# Nanobody variants against a ketosteroid isomerase-related protein

The target is a ketosteroid isomerase-related protein from Lentzea.

Target sequence: MTTPQANAHLARTMYRHFTENDVEGVVRLLAEDYELTDMATGESIRGHDGFRDWMRRSRAGLPDAVAEVMALHQDGDVVVAEVRNHGTHTGTLTMPDGTVYPATGRRLDVRGCEVLRFRAGRIVSCTVYYDALSMAHQLGI

Starting nanobody, numbered sequentially along the chain: QLQLVESGGGLVQAGGSMRLSCAASRNILFRAVGWHRQAPGKQRELVAKIAGRRIDYADSVKGRFTISRDNTKNTVYLQMNSLKVEDTAVYYCAAYNNLDKSLYWGQGTQVTVSS

Predicted structure:
Amino acid sequence: MTTPQANAHLARTMYRHFTENDVEGVVRLLAEDYELTDMATGESIRGHDGFRDWMRRSRAGLPDAVAEVMALHQDGDVVVAEVRNHGTHTGTLTMPDGTVYPATGRRLDVRGCEVLRFRAGRIVSCTVYYDALSMAHQLGI
Amino acid sequence: QLQLVESGGGLVQAGGSMRLSCAASRNILFRAVGWHRQAPGKQRELVAKIAGRRIDYADSVKGRFTISRDNTKNTVYLQMNSLKVEDTAVYYCAAYNNLDKSLYWGQGTQVTVSS
Repeated sequence: MTTPQANAHLARTMYRHFTENDVEGVVRLLAEDYELTDMATGESIRGHDGFRDWMRRSRAGLPDAVAEVMALHQDGDVVVAEVRNHGTHTGTLTMPDGTVYPATGRRLDVRGCEVLRFRAGRIVSCTVYYDALSMAHQLGI
Repeated sequence: QLQLVESGGGLVQAGGSMRLSCAASRNILFRAVGWHRQAPGKQRELVAKIAGRRIDYADSVKGRFTISRDNTKNTVYLQMNSLKVEDTAVYYCAAYNNLDKSLYWGQGTQVTVSS
């Protein structure tokens, strides 16, 4: 029997909740000690409140943001997601350091790789890899 | 923790040019970064600041100094032309935390302009 891909299913659900702007839907899937690490900047987001703040800031900048799953690869407690993040910079984008980029109307369309680690059906970490130079160029930064 | 390391300072004659570099230990692509200076007996003052495409200069250096960024090297530069004795100072690179208005400082590099 092929074992059900439970962690991959949870990953798809997480990305759907993100795209739907269902913050608490995502939080229910996260461990209390959850950590997201942005490998382009070295910034880390910790815990449920850290995630809520991160998502609020991101959604404020790009209200139409979509995290489109292009592929998922599961090996036990690890899921690697190839994700296309796209949206339009129509709101105020605030960086973790408080630097503000007023709306430009520019399109963001960036492919990335996200490594999700699971423990007992909860996401304990996400390590995010993407081309920060392409993102900066697209946004006019 | 973000670290900033300045280099390129030294002794230069008035009218000369010098380029300072600020290398960051982490990606500063989306951060506001600036150069400040402190002359003997004076308060530290902003010289130039870059955030995205926005650049600000102190009036005293406009037209002579140029701030720029090399996104591939995680480095911010200050090109200083037409140097004056009054530009003598320790120059500090700073990264800004705009939420609490604090700054991450480098250790500084001395620029001495001789007449």

All structures and binding effects here are computed predictions, not laboratory measurements.

## Variant 1

What does N97K do in the binder's CDR3, where Asn97 grazes target Asp97?

Result: It comes out behind the starting baseline in the prediction. No reliable pose emerges to explain why a positive charge near an aspartate fails to help.

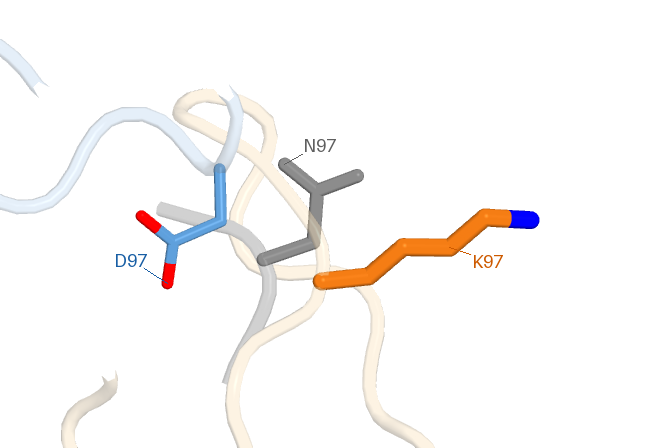
N97K overlaid on the earlier pose beside target Asp97, with the old side chain gray, the new orange and target residues blue. Each close-up shows one of several predicted models, with close polar atoms joined by dashes; a bond that most other predictions lack is treated as absent in the text.

## Variant 2

Binder Tyr96, also in CDR3, only brushes target Asp97. How does Y96L fare?

Result: The prediction puts it behind, and its binding position is uncertain. The ring may support this version of the loop, a role its slight target contact would not reveal.

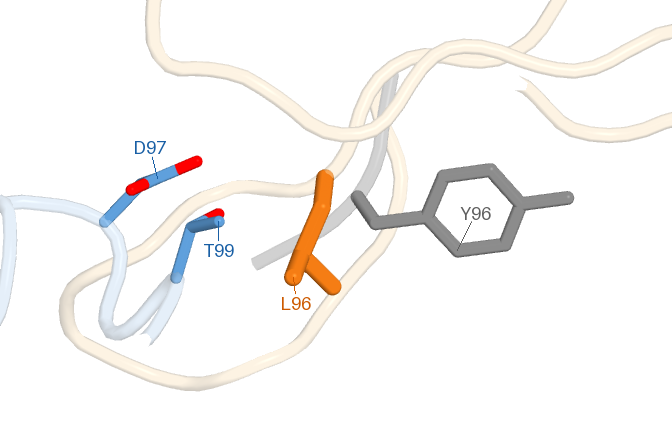
Y96L overlaid on the earlier pose, with target Asp97 and Thr99.

## Variant 3

In CDR1, binder Asn27 rests against target Ala40 and hydrogen-bonds to its backbone. What follows from N27L?

Result: This replacement falls behind in the prediction, without a dependable pose. Leucine's side chain cannot hydrogen-bond, and the otherwise unchanged loop may offer nothing in compensation.

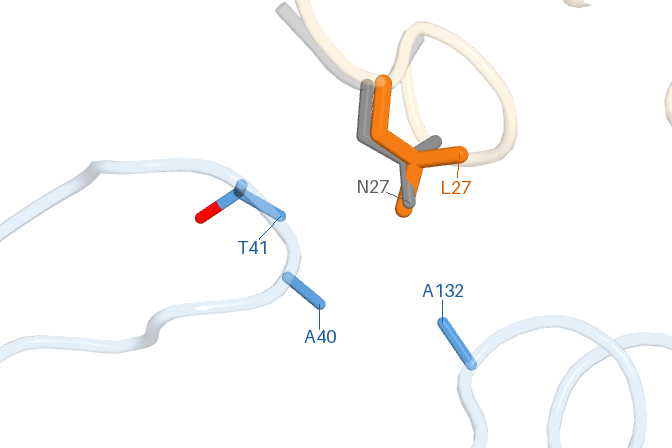
N27L with target Ala40, Thr41 and Ala132.

## Variant 4

What happens when L99A shortens the CDR3 leucine lying against target Asp97 and Gly98?

Result: The baseline stays ahead in the prediction. The variant cannot be placed reliably, but alanine is probably too short to cover this target loop.

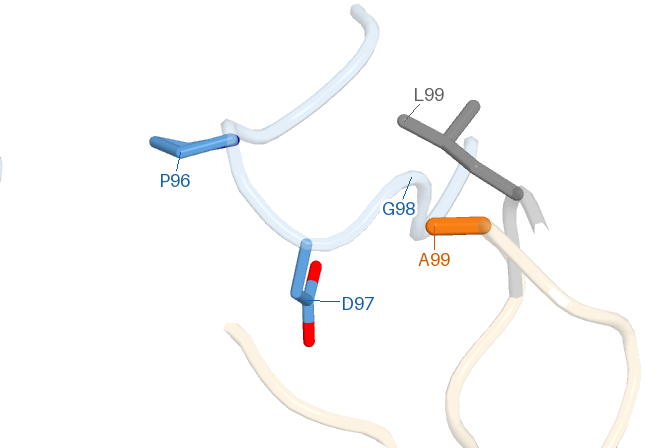
L99A with target Pro96, Asp97 and Gly98.

## Variant 5

Binder Arg31 in CDR1 forms salt bridges with target Glu43 and Asp97, while Arg53 in CDR2 hydrogen-bonds to the backbone of target Gly140. How does R31N+R53Q compare?

Result: The pair comes out behind, with no trustworthy modelled pose. Removing the charge facing the acidic residues is a plausible cause, though neither replacement is isolated.

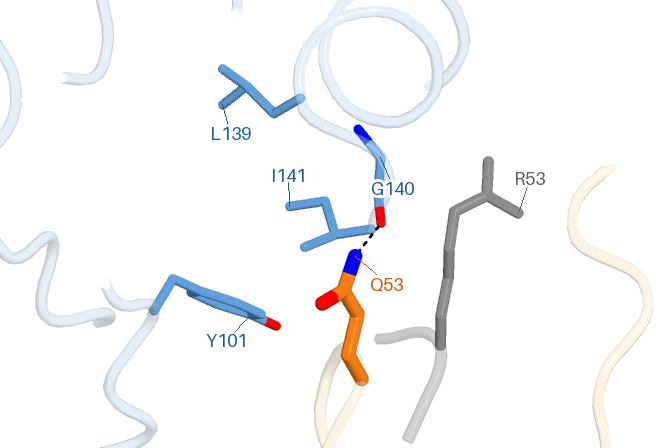
R53Q with target Tyr101, Leu139, Gly140 and Ile141.

## Variant 6

Binder Ala51 in CDR2 has no lasting target contact, and Asn97 skims target Asp97. What does A51V+N97K bring?

Result: It lands behind in the prediction, its pose unresolved. N97K already trails alone, so the valine's effect is unclear.

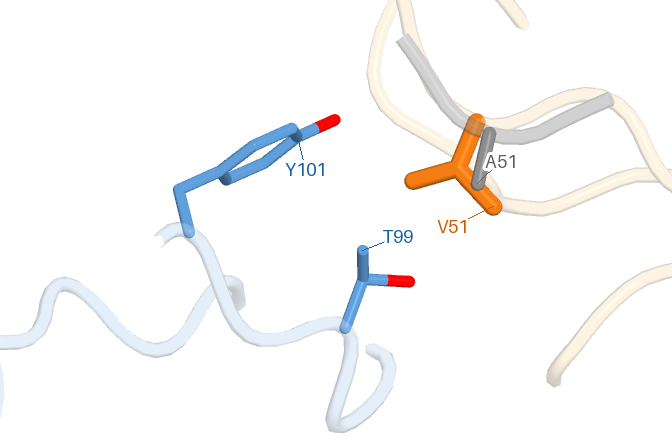
A51V with target Thr99 and Tyr101.

## Variant 7

Binder Phe30 in CDR1 nestles among target Met95, Ala132, Met135, Ala136 and Ile141, its backbone hydrogen-bonding to target Tyr101. What is the effect of F30M?

Result: Methionine comes out behind in the prediction, without a settled pose. A flat, rigid ring probably fills this hydrophobic patch better than a flexible chain.

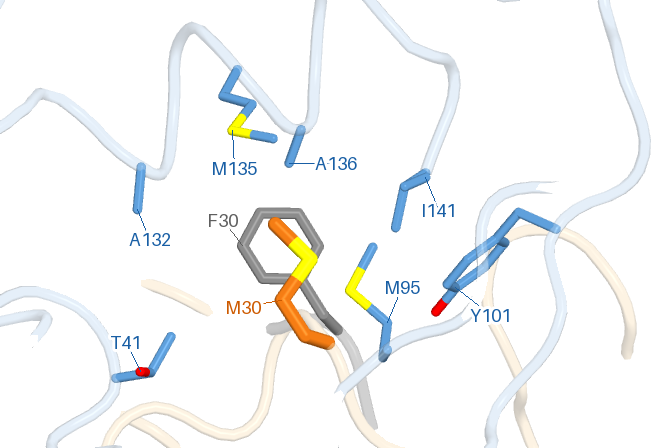
F30M overlaid on the earlier pose, with target Met95, Tyr101, Ala132, Met135, Ala136 and Ile141.

## Variant 8

In CDR1, Asn27 hydrogen-bonds to target Ala40, and Leu29 lies against the target helix at Ala132, Leu133 and Ala136. How does N27L+L29I fare?

Result: It comes out far ahead in the prediction and becomes the baseline. Leu27 sits against target Ala40 and Thr41, with a backbone-to-backbone hydrogen bond to Ala40, while Ile29 meets the helix only lightly. Binder Arg26 gains contact with target Thr41, and framework Asn71 bonds to the backbone of target Ile141, though binder Asn98 loses its bond to target Thr99.

Since N27L alone trails, Ile29 makes the difference here. Its branching near the backbone may shape the loop to suit Leu27.

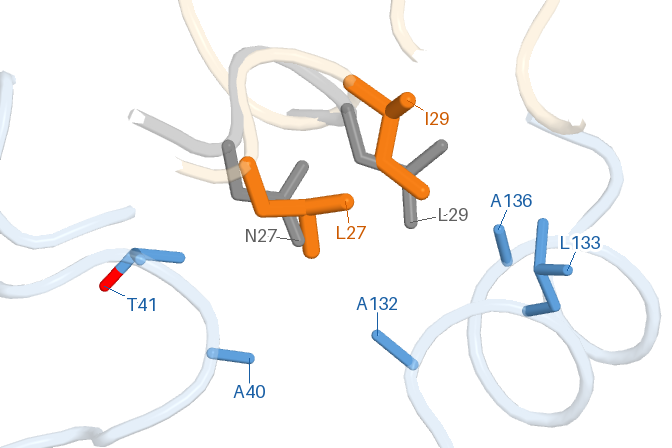
N27L+L29I with target Ala40, Thr41, Ala132, Leu133 and Ala136.

## Variant 9

Binder Leu27 now contacts target Ala40 and Thr41, and binder Leu99 meets target Arg57 and Gly98. What does L27N+L99A do?

Result: The prediction places it behind. Asn27 holds target Ala40 but not Thr41, Ala99 makes no steady contact, and binder Asn71 loses its bond. Ile29 settles more closely against the helix, apparently too little to offset these losses.

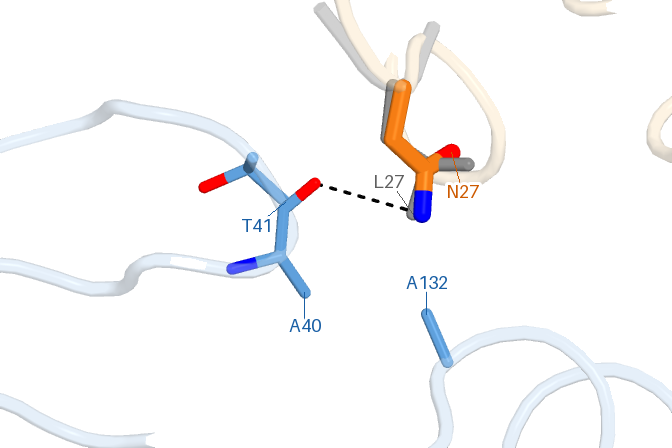
L27N with target Ala40, Thr41 and Ala132.

## Variant 10

With Leu27 and Ile29 in place, binder Tyr96 still just grazes target Asp97. How does Y96L compare here?

Result: It comes out far behind in the prediction, with no reliable pose. The tyrosine again seems to matter for reasons beyond direct contact.

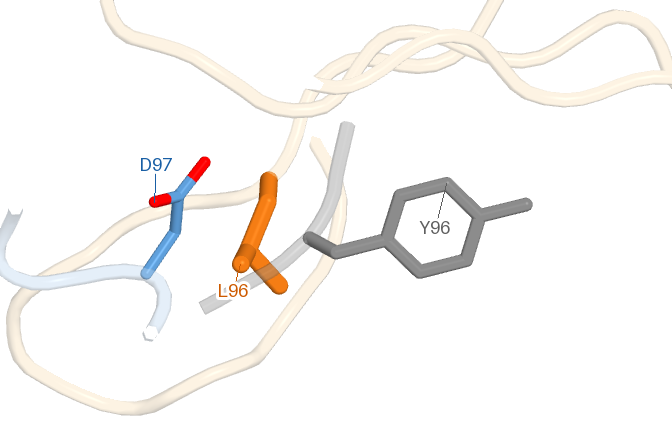
Y96L with target Asp97.

## Variant 11

In CDR3, Asn97 rests on target Asp97, and Leu99 on target Arg57 and Gly98. What comes of N97K+L99P?

Result: The prediction is about level, so the baseline stays. Lys97 brushes target Asp97 and Pro99 brushes target Pro96, while binder Phe30 and Ala32 lose backbone hydrogen bonds. These thinner contacts do not explain the tie.

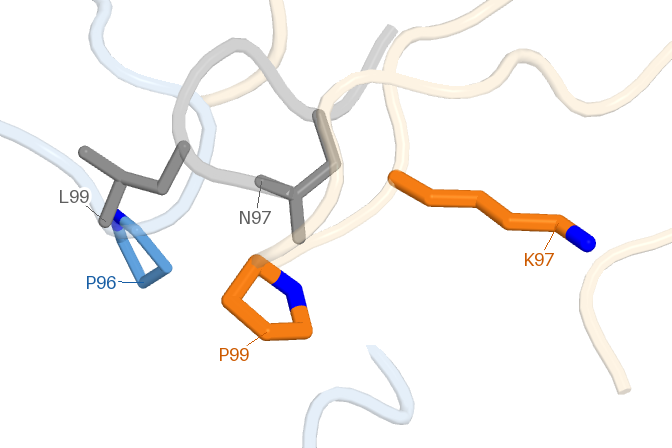
N97K+L99P near target Pro96, with the old binder overlaid on the new pose.

## Variant 12

Binder Arg53 hydrogen-bonds to the backbones of target Leu139 and Gly140, close to the like charge of target Arg106. What does R53K change?

Result: Lysine comes out ahead in the prediction and joins the baseline. It touches target Gly140 lightly, and binder Arg54 gains a hydrogen bond to the backbone of target Val100. Though still positive, the smaller side chain may ease repulsion and let its neighbour settle.

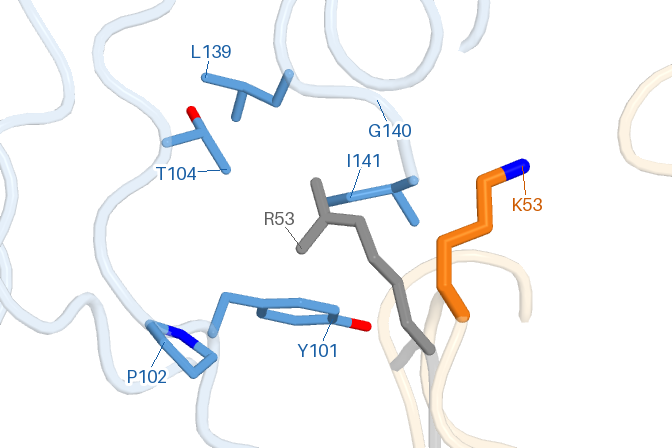
R53K with target Tyr101, Leu139, Gly140 and Ile141.

## Variant 13

Binder Ala51 now skims target Thr99 and Tyr101, as binder Tyr96 does target Asp97. Where does A51V+Y96L land?

Result: Far behind in the prediction, with its placement uncertain. Y96L could account for that alone, so the bulkier valine cannot be blamed separately.

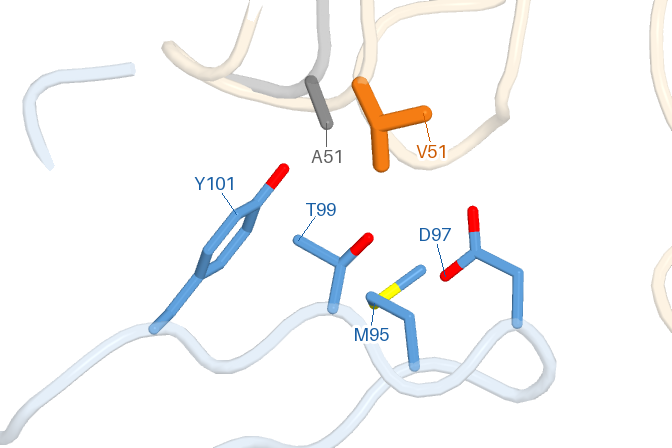
A51V with target Met95, Asp97, Thr99 and Tyr101.

## Variant 14

What does Y96L alone do to the Lys53 baseline, where Tyr96 makes glancing contact with target Asp97?

Result: The variant finishes far behind, without a dependable predicted pose. The drop needs no change at binder position 51, and may reflect lost support within CDR3.

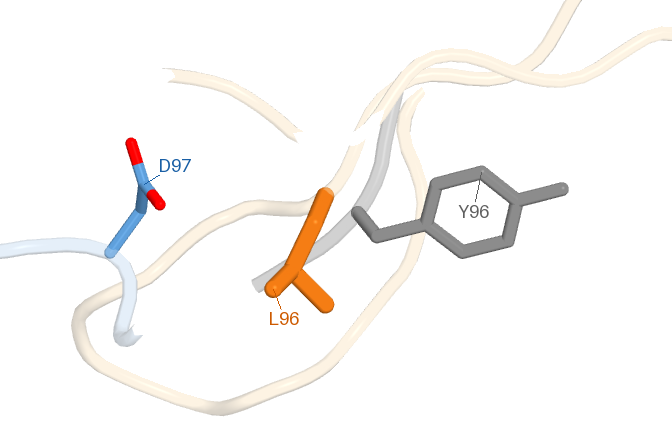
Y96L overlaid on the earlier pose, with target Asp97.

## Variant 15

Binder Tyr96 grazes target Asp97, and binder Asn97 rests against it. How does Y96L+N97K fare?

Result: Together they come out ahead in the prediction, giving a new baseline. Leu96 lies along target Asp97, Gly98 and Thr99, while Lys97 only brushes Asp97. Binder Ile29, Phe30 and Ala32 gain packing against target Leu133, Thr41 and Thr99 respectively, though some contacts go, including Leu27's backbone bond.

Each replacement has trailed alone, so they appear to depend on each other. Lysine forms no modelled salt bridge and may instead let the loop bring leucine against the target.

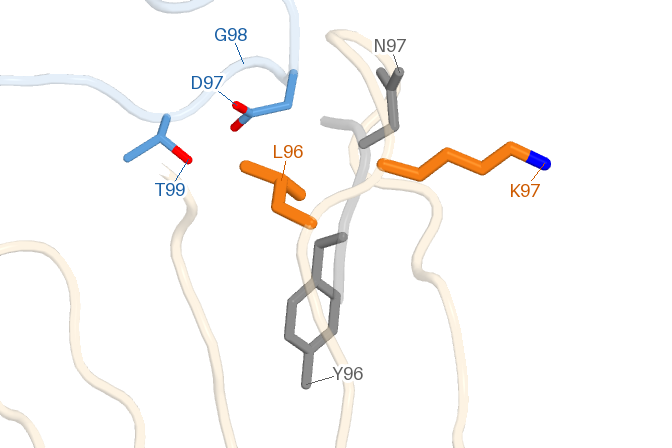
Y96L+N97K with target Asp97, Gly98 and Thr99.

## Variant 16

In CDR1, Arg26 skims target Thr41 and Gly42, and Ile29 leans on target Leu133. What follows from R26N+I29L?

Result: The prediction leaves it far behind, with no clear pose. That fits Leu27 needing Ile29, although losing the arginine may also contribute.

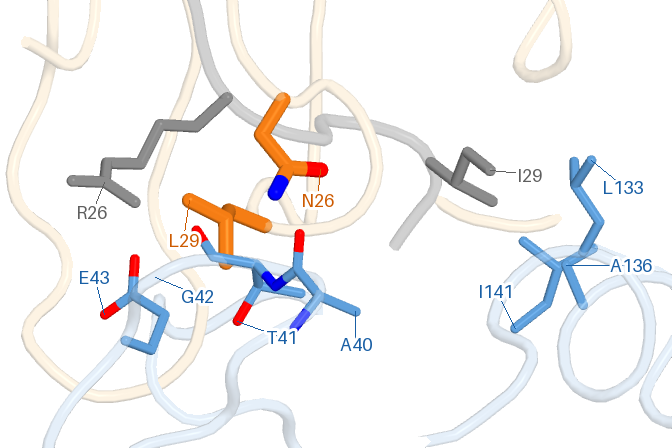
R26N+I29L overlaid on the earlier pose, with target Thr41, Gly42, Leu133 and Ala136.

## Variant 17

Binder Arg31 forms a salt bridge with target Glu43 and rests on target Asp97, while binder Ala51 grazes target Thr99 and Tyr101. What does R31Q+A51T do?

Result: It comes out behind in the prediction. Gln31 keeps the Asp97 contact without the salt bridge, and Thr51 meets target Tyr101. Binder Arg26 takes over Glu43, but binder Asn71 loses its bond. The substitute pairing may compensate only partly, though the replacements' effects cannot be separated.

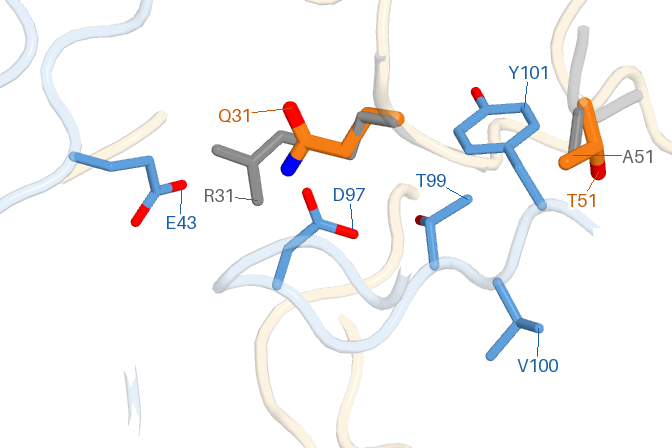
R31Q+A51T with target Glu43, Asp97, Thr99 and Tyr101.

## Variant 18

In CDR2, Arg54 hydrogen-bonds to the backbone of target Val100. How does R54S compare?

Result: Serine falls behind in the prediction. It makes no lasting target contact, probably because it cannot reach that strand.

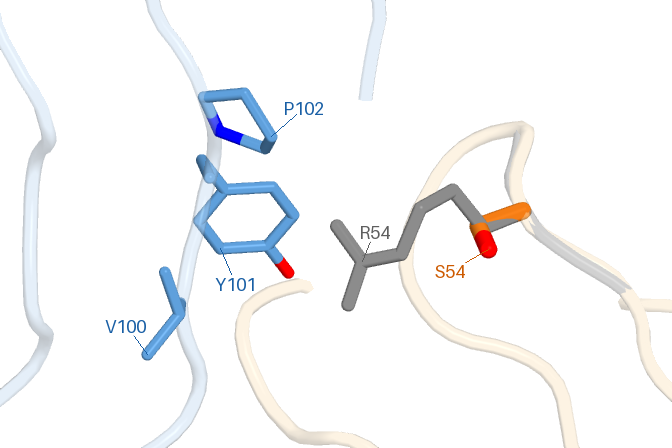
R54S with target Val100, Tyr101 and Pro102.

## What does this target want from a binder?

The best design is variant 15, which carries N27L+L29I+R53K+Y96L+N97K and comes out far ahead of the start, with a confidently predicted interface.

Final sequence: QLQLVESGGGLVQAGGSMRLSCAASRLIIFRAVGWHRQAPGKQRELVAKIAGKRIDYADSVKGRFTISRDNTKNTVYLQMNSLKVEDTAVYYCAALKNLDKSLYWGQGTQVTVSS

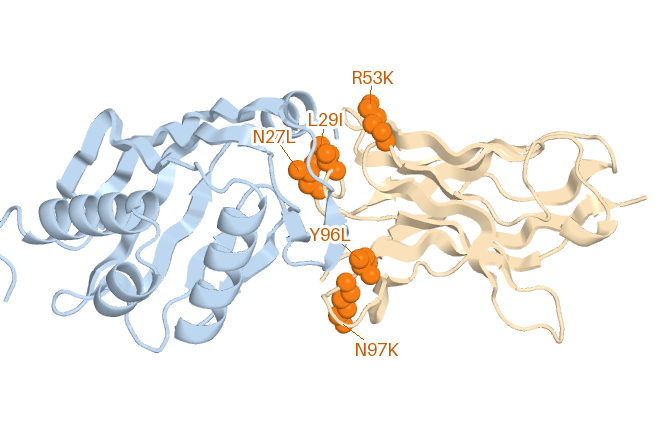
The final complex, with the target pale blue, the binder pale orange and side chains that differ from the start as orange spheres.

In CDR1, the predictions favor aromatic Phe30 in the hydrophobic patch around target Met95 and Met135, and Leu27 paired with Ile29, against target Ala40 and Leu133. Positively charged Arg31 appears to suit target Glu43, though it is never replaced alone.

In CDR2, they favor lysine over arginine at position 53, and a long hydrogen-bond donor, Arg54, reaching the target backbone. In CDR3, they favor Leu96 and Leu99 covering the target around Gly98, provided Lys97 accompanies Leu96.

They argue against methionine at binder position 30, serine at 54, alanine at 99, and splitting either cooperating pair. A replacement that trails alone can come out ahead with a suitable neighbour.